# Mutations in a minibinder against a RelE/ParE family toxin

The target was a type II toxin-antitoxin system RelE/ParE family toxin from Flavobacteriales.

Target sequence: MLRNKSKTFSIKLNKLILYNIGLLADHPAIGRKTDVEKIRVKIVRDYLIFYEFSNSELIILSIWDGRREDKK

Starting binder sequence: SMFFVNFPESLLDTLFENMKREIGSEKEVILEILDVIEEFMGKAIELAKKRPKYRKQAEERKEKLKKWIEEKRKEYENQ

A model of the two together, with the target as the first chain:
């Protein structure tokens, strides 16, 4: 069985993150521009979705837990 | 009109590594993490298949995900 942390992360991915990826597929320019050309970020509660888009393709580059990335 | 969502293999690797760091790296936990990743990517792929233009690409992504999952399961089940 999933641990509490695994189940919480599964719910976030399958309900919150997928929903926001769908929003990006419809409106890819809504995320913030980053210092790296073409790379944008969508902030979703305590997670960051890094992505880029061109030629009718949206590429999901990474999904970060912002709480875990505070050192770097 | 909508963009095709691409999930490169590097995303699978980073999700896997991030979840190991957050949840744990024991064998039982690793297998549960892989189940979570498989469910997430499966749902994302099904969204792409609803658009006829991208159905073939979505099937190719599904096969790559299946292979990635099998390789990771093998890596930890042999421990």

All structures and outcomes described here were predicted by computation, and none was measured experimentally.

## The first helix and the N-terminal loop

The first mutant combined L11I, L15F and I23V in the binder's first helix and was predicted to impair binding severely. In the starting design, Leu11 lay against target Ile60, Ser62 and Ile63, Leu15 against target Ile63, and Ile23 against target Lys5 and Ser6. The mutant could not be placed reliably on the target. All three side chains stayed hydrophobic, so altered shape was a possible cause, and the starting design remained the incumbent.

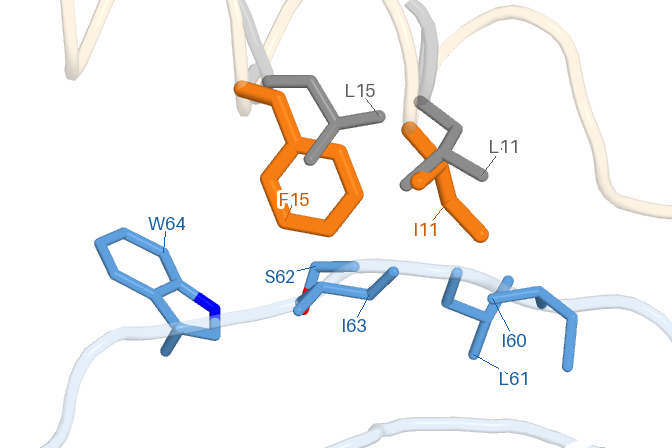
L11I and L15F laid onto the earlier pose near target Ile60 to Trp64, with old side chains in gray, new ones in orange and target residues in blue. Throughout, dashed lines are the polar contacts of just the one model drawn; the text goes by what most predictions agree on, which may be fewer bonds.

F3R, L11F and E22K together were predicted to improve binding. In the N-terminal loop, binder Arg3 lost the phenylalanine's contact with target Phe53 but hydrogen-bonded to the backbone of target Ala25 and Ser54. Phe11 kept the leucine's partners and added target Leu61. Glu22 had sat near the similarly charged target Asp65, with which Lys22 formed a salt bridge, although target Arg67 was also close. Any of these could have contributed, and all three mutations were carried forward.

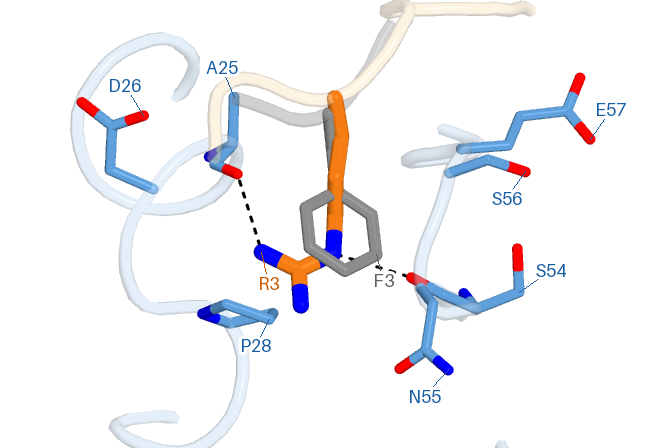
F3R among target Ala25, Pro28, Ser54, Ser56 and Glu57.

## The paired strand and neighbouring helices

With N6L, F11I and K43L, the modelled interaction became much weaker. Binder Asn6, in the strand, had hydrogen-bonded to target Glu57, Phe11 had covered target Ile60 to Ile63, and Lys43, in the second helix, had touched target Leu18. No dependable complex emerged. Losing a polar partner for the glutamate or shrinking the side chain at position 11 may have mattered.

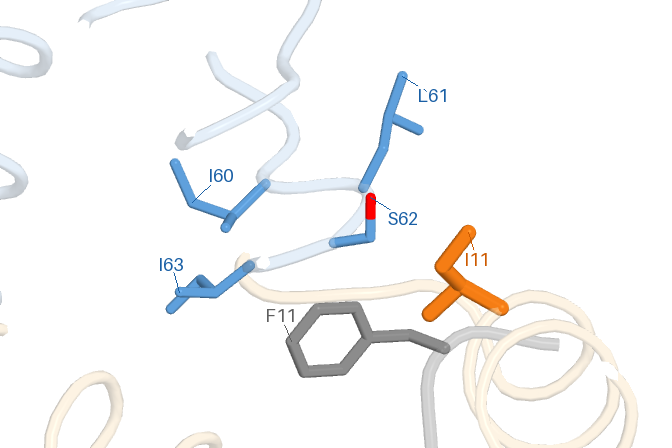
F11I beside target Ile60, Leu61, Ser62 and Ile63.

The mutant carrying F4A and N18T was expected to be a far weaker binder. Binder Phe4 had paired through its backbone with target Ser56 and Leu58, while Asn18, in the first helix, had rested on target Trp64. The mutant's placement was uncertain. Alanine can make the same backbone bonds, but it favors strands less, and threonine is a poor helix former, so local structure may have suffered.

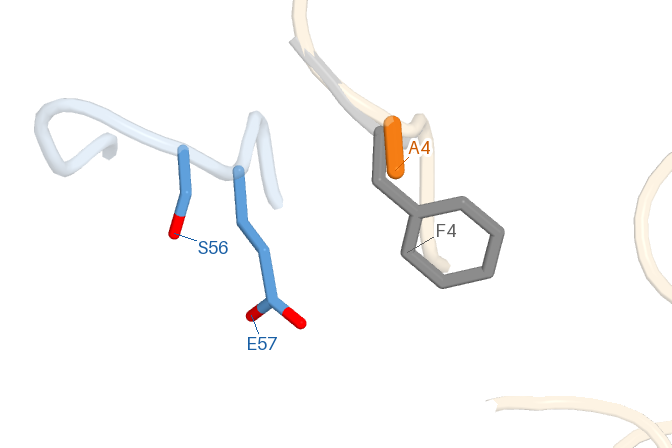
F4A next to target Ser56 and Glu57.

V5A, F11N and K43R gave a mutant far inferior by the score. Binder Val5 had reached from the strand to target Ile21, and Phe11 had lain along target Ile60 to Ile63. The new contacts could not be established, but a shorter side chain at position 5 and a polar one at position 11 plausibly buried less hydrophobic surface.

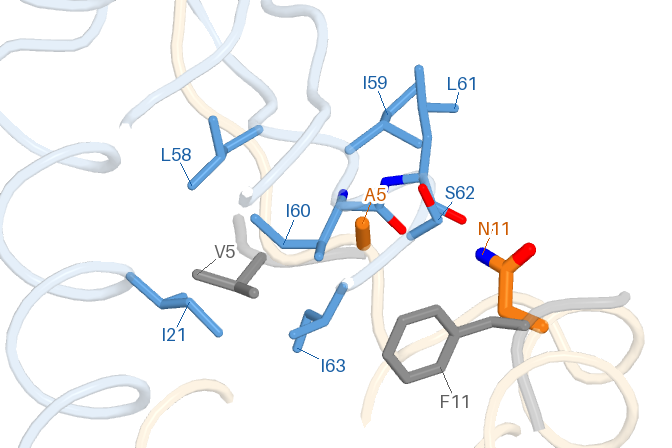
F11N and V5A laid onto the earlier pose, with target Ile21 and Leu58 to Ile63.

The combination of M2R, F11Q and K43Y was expected to hurt greatly. Binder Met2 had only grazed target Asp26, and Lys43 had leaned on target Leu18. No trustworthy arrangement was found. Glutamine again put an amide where the Phe11 ring had met the target's isoleucines, a likely liability that was not tested alone.

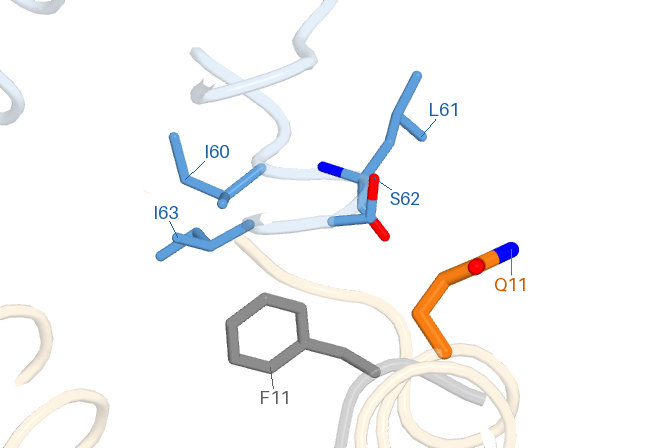
F11Q facing target Ile60 to Ile63.

N6R, P8S and I23L made the modelled interaction stronger. Binder Arg6 retained the backbone pairing with target Leu58 and Ile60, replaced the hydrogen bond to target Glu57 with a salt bridge, and lay against target Ile59. In the following loop, Ser8, which has the backbone NH and hydroxyl that proline lacks, hydrogen-bonded to the backbone of target Ile60 and Leu61. Leu23 touched target Lys5 but no longer Ser6. Extended strand pairing was a reasonable explanation, though the effects were not separated, and all three mutations entered the incumbent.

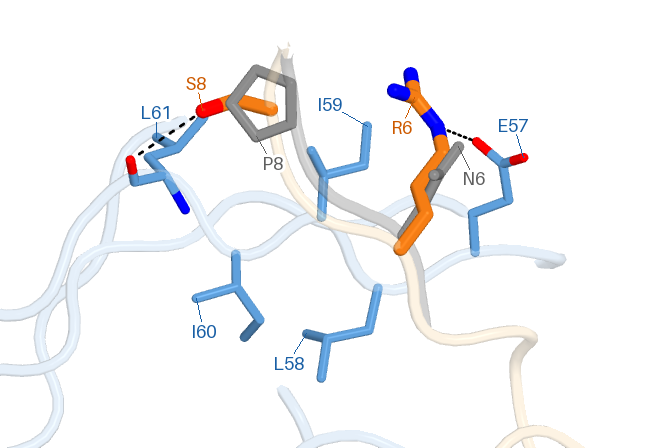
N6R and P8S along target Glu57 to Leu61.

K43R alone left predicted binding essentially unchanged. Like the lysine, the arginine contacted target Asn14 and Leu18, as might be expected of another long, positive side chain. The incumbent kept Lys43.

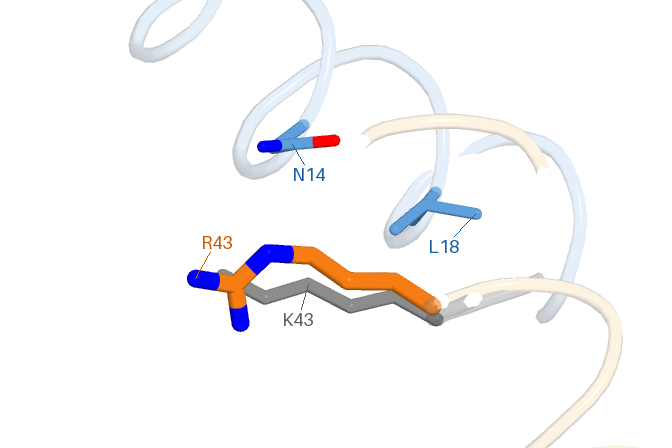
K43R near target Asn14 and Leu18.

## The loop leading into the strand

R3S, R6G and L23I were jointly predicted to impair binding sharply. In the incumbent, Arg3 had bonded to the backbone of target Ala25 and Ser54, Arg6 had engaged target Glu57 and Ile59, and Leu23 had touched target Lys5. The mutant lacked a well-defined position, perhaps because serine had too little reach and glycine both removed the salt bridge and loosened the strand.

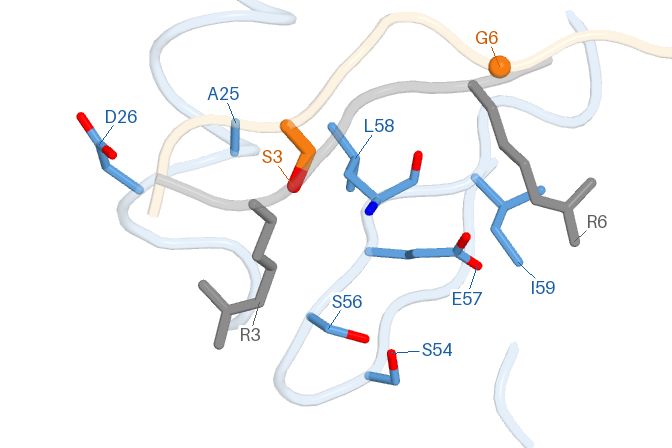
R3S and R6G laid onto the earlier pose, with target Ala25, Ser54, Glu57 and Ile59.

The single mutant R3A was expected to be a weaker binder. Ala3 touched target Glu57 and Leu58 but lacked the arginine's hydrogen bonds to target Ala25 and Ser54 and its contacts with target Pro28 and Ser56. This suggested that a long hydrogen-bond donor helped secure the loop.

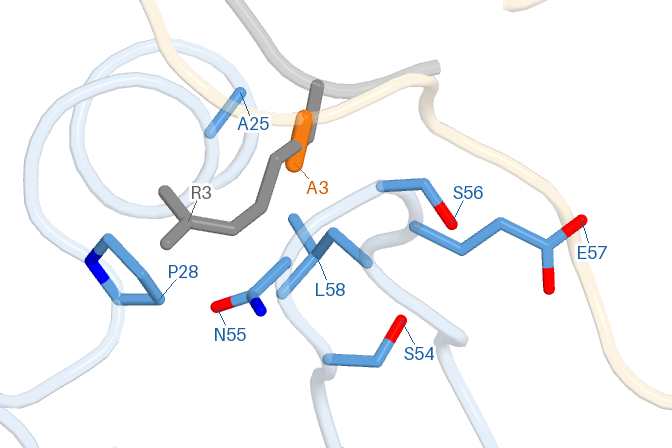
R3A among target Ala25, Pro28 and Ser54 to Leu58.

By the score, the mutant with R3M, V5L and R6M was greatly inferior. Its contacts could not be assigned with confidence. Methionine approaches arginine in length but could replace neither the side-chain hydrogen bonding of binder Arg3 nor the salt bridge from Arg6 to target Glu57. Leucine may also have fitted poorly where Val5 had met target Ile21 and Leu58.

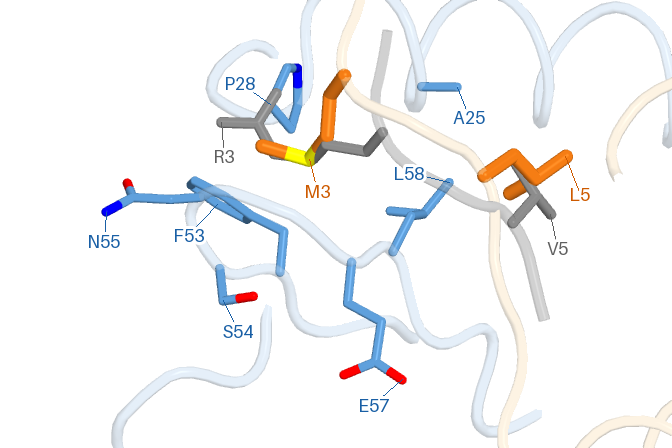
R3M and V5L with target Ala25, Pro28, Phe53, Ser54 and Leu58.

The modelled interaction weakened drastically with R3P, R6P and A44D, and no reliable binding geometry remained. Besides removing both arginines, the prolines eliminated backbone NH groups, which at position 6 probably disrupted pairing with target Leu58 and Ile60. In the second helix, Asp44 introduced a charge where alanine had lightly brushed target Leu18.

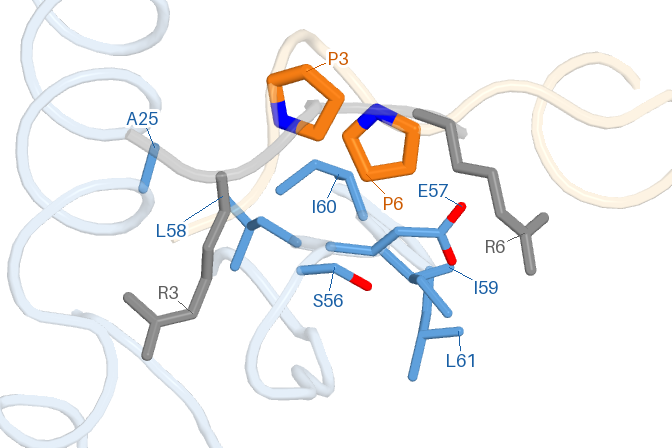
R3P and R6P laid onto the earlier pose, with target Ala25 and Ser56 to Leu61.

## The helical face and the loop at its edge

N18K was expected neither to help nor to hurt. Binder Lys18 stayed against target Trp64 but lost the asparagine's hydrogen bond to the backbone of target Ile63, suggesting that this bond was dispensable. The mutation was not retained.

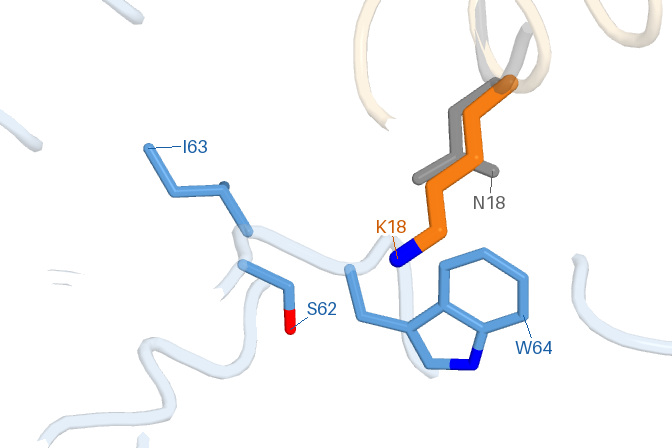
N18K beside target Ser62, Ile63 and Trp64.

The reversion R3F was predicted to impair binding greatly. A phenyl ring cannot donate hydrogen bonds as arginine could near target Ala25 and Ser54, and the mutant had no convincing placement. Yet Phe3 had been accommodated in the starting design, and alanine here cost less, so the contacts did not explain the size of the loss.

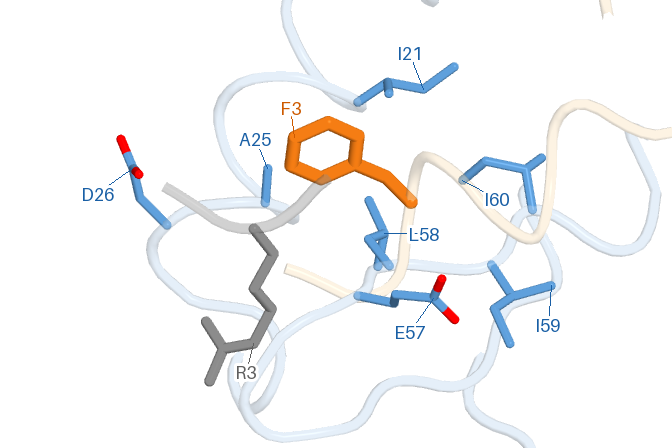
R3F laid onto the earlier pose, with target Ile21, Ala25, Asp26 and Glu57.

E32D with K43E, both in the second helix, proved superior by the score. Binder Glu43 kept the contact with target Leu18 and gained a salt bridge to target Lys15. Asp32 barely reached target Arg3, giving up the glutamate's salt bridge there and its hydrogen bond to target Ser6. The charge reversal may have suited this basic stretch of the target, but it was not isolated, and both mutations were carried forward.

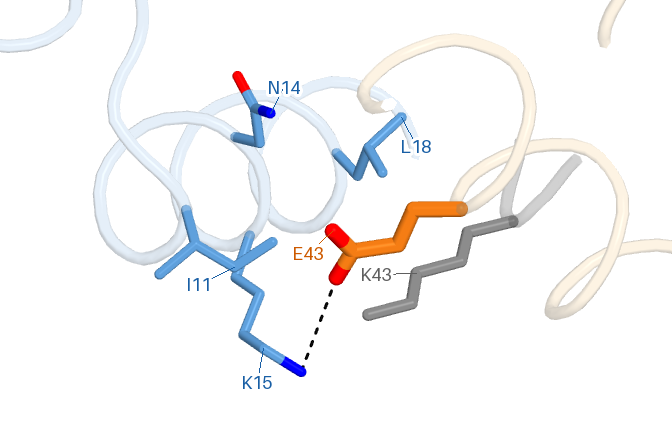
K43E with target Ile11, Asn14, Lys15 and Leu18.

A much weaker binder was expected from M2K, F11L and F40Y. Binder Met2 had contacted target Asp26, Phe11 had spanned target Ile60 to Ile63, and Phe40, in the second helix, had nestled among target Asn14, Ile17, Leu18 and Ile63. The resulting model was too uncertain to interpret. A hydroxyl in that largely nonpolar site may have been costly, as may the smaller Leu11, although the starting design had tolerated the latter.

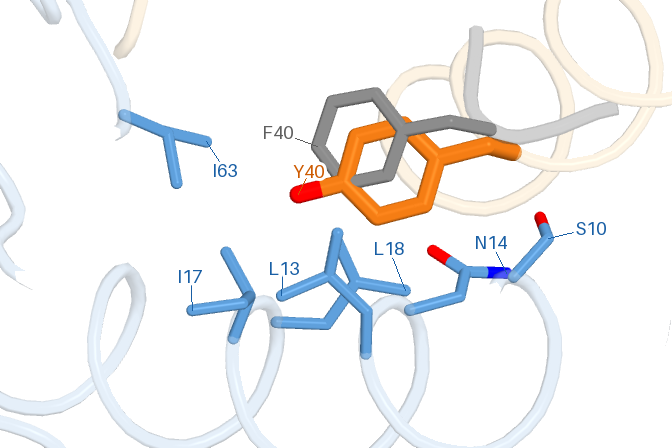
F40Y among target Leu13, Asn14, Ile17, Leu18 and Ile63.

N18L was predicted to improve binding. Binder Leu18 gave up the hydrogen bond to the backbone of target Ile63 and instead settled against target Tyr47, Ile63 and Trp64. The binder also shifted, and its Val5 regained contact with target Ile21. Since lysine had made no difference here, the gain probably reflected a better hydrophobic match to this partly aromatic patch. The mutation was kept.

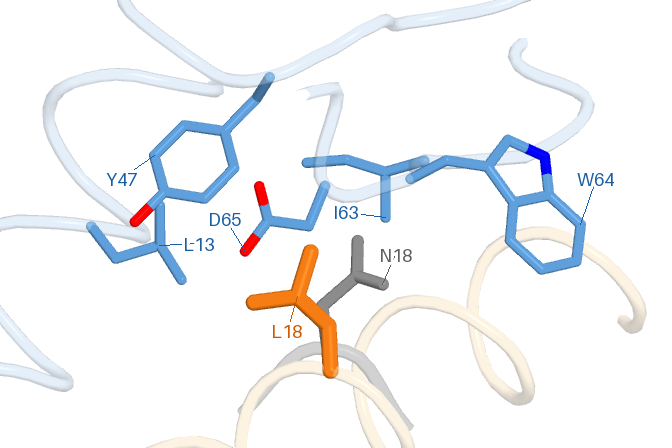
N18L, with the old binder laid onto the new pose, near target Tyr47, Ile63 and Trp64.

## The interface as a whole

The N18L mutant was the best design overall and was expected to be a far stronger binder than the starting design. It carried F3R, N6R, P8S, L11F, N18L, E22K, I23L, E32D and K43E, and its interface was predicted with confidence.

Final binder sequence: SMRFVRFSESFLDTLFELMKRKLGSEKEVILDILDVIEEFMGEAIELAKKRPKYRKQAEERKEKLKKWIEEKRKEYENQ

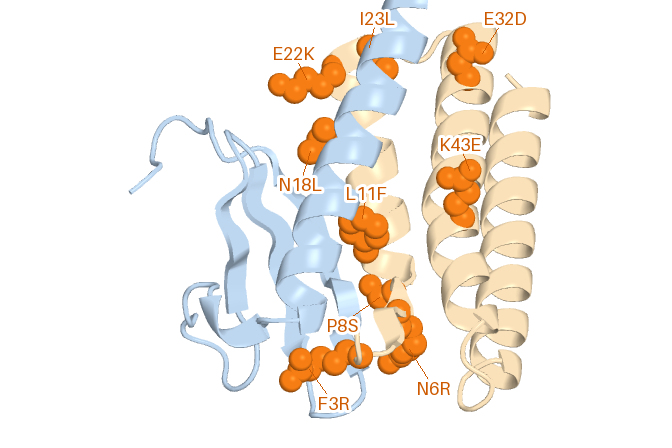
The final complex, with the target in pale blue, the binder in pale orange and side chains that differ from the start as orange spheres.

The predictions favored a binder whose residues 4 to 8 paired with the target backbone between Ser56 and Leu61. That segment fared best with arginine at position 6, serine at 8, and hydrophobic Val5 and Phe7 against target Ile21. Single mutations gave the clearest support to arginine at binder position 3, for its reach and hydrogen bonding, and to leucine at position 18, facing target Tyr47 and Trp64. The preferred helices also presented phenylalanines at 11 and 40, lysine at 22 opposite target Asp65, and acidic residues at 28 and 32, both of which formed salt bridges with target Arg3 in the final model. The salt bridges of binder Arg6 and Glu43 were not among that model's main contacts, making them less certain requirements.

The predictions disfavored alanine or phenylalanine in place of binder Arg3. On the weaker evidence of combined mutations, they also argued against glycine, proline or shortened side chains in the strand, smaller or polar residues at position 11, and tyrosine at position 40.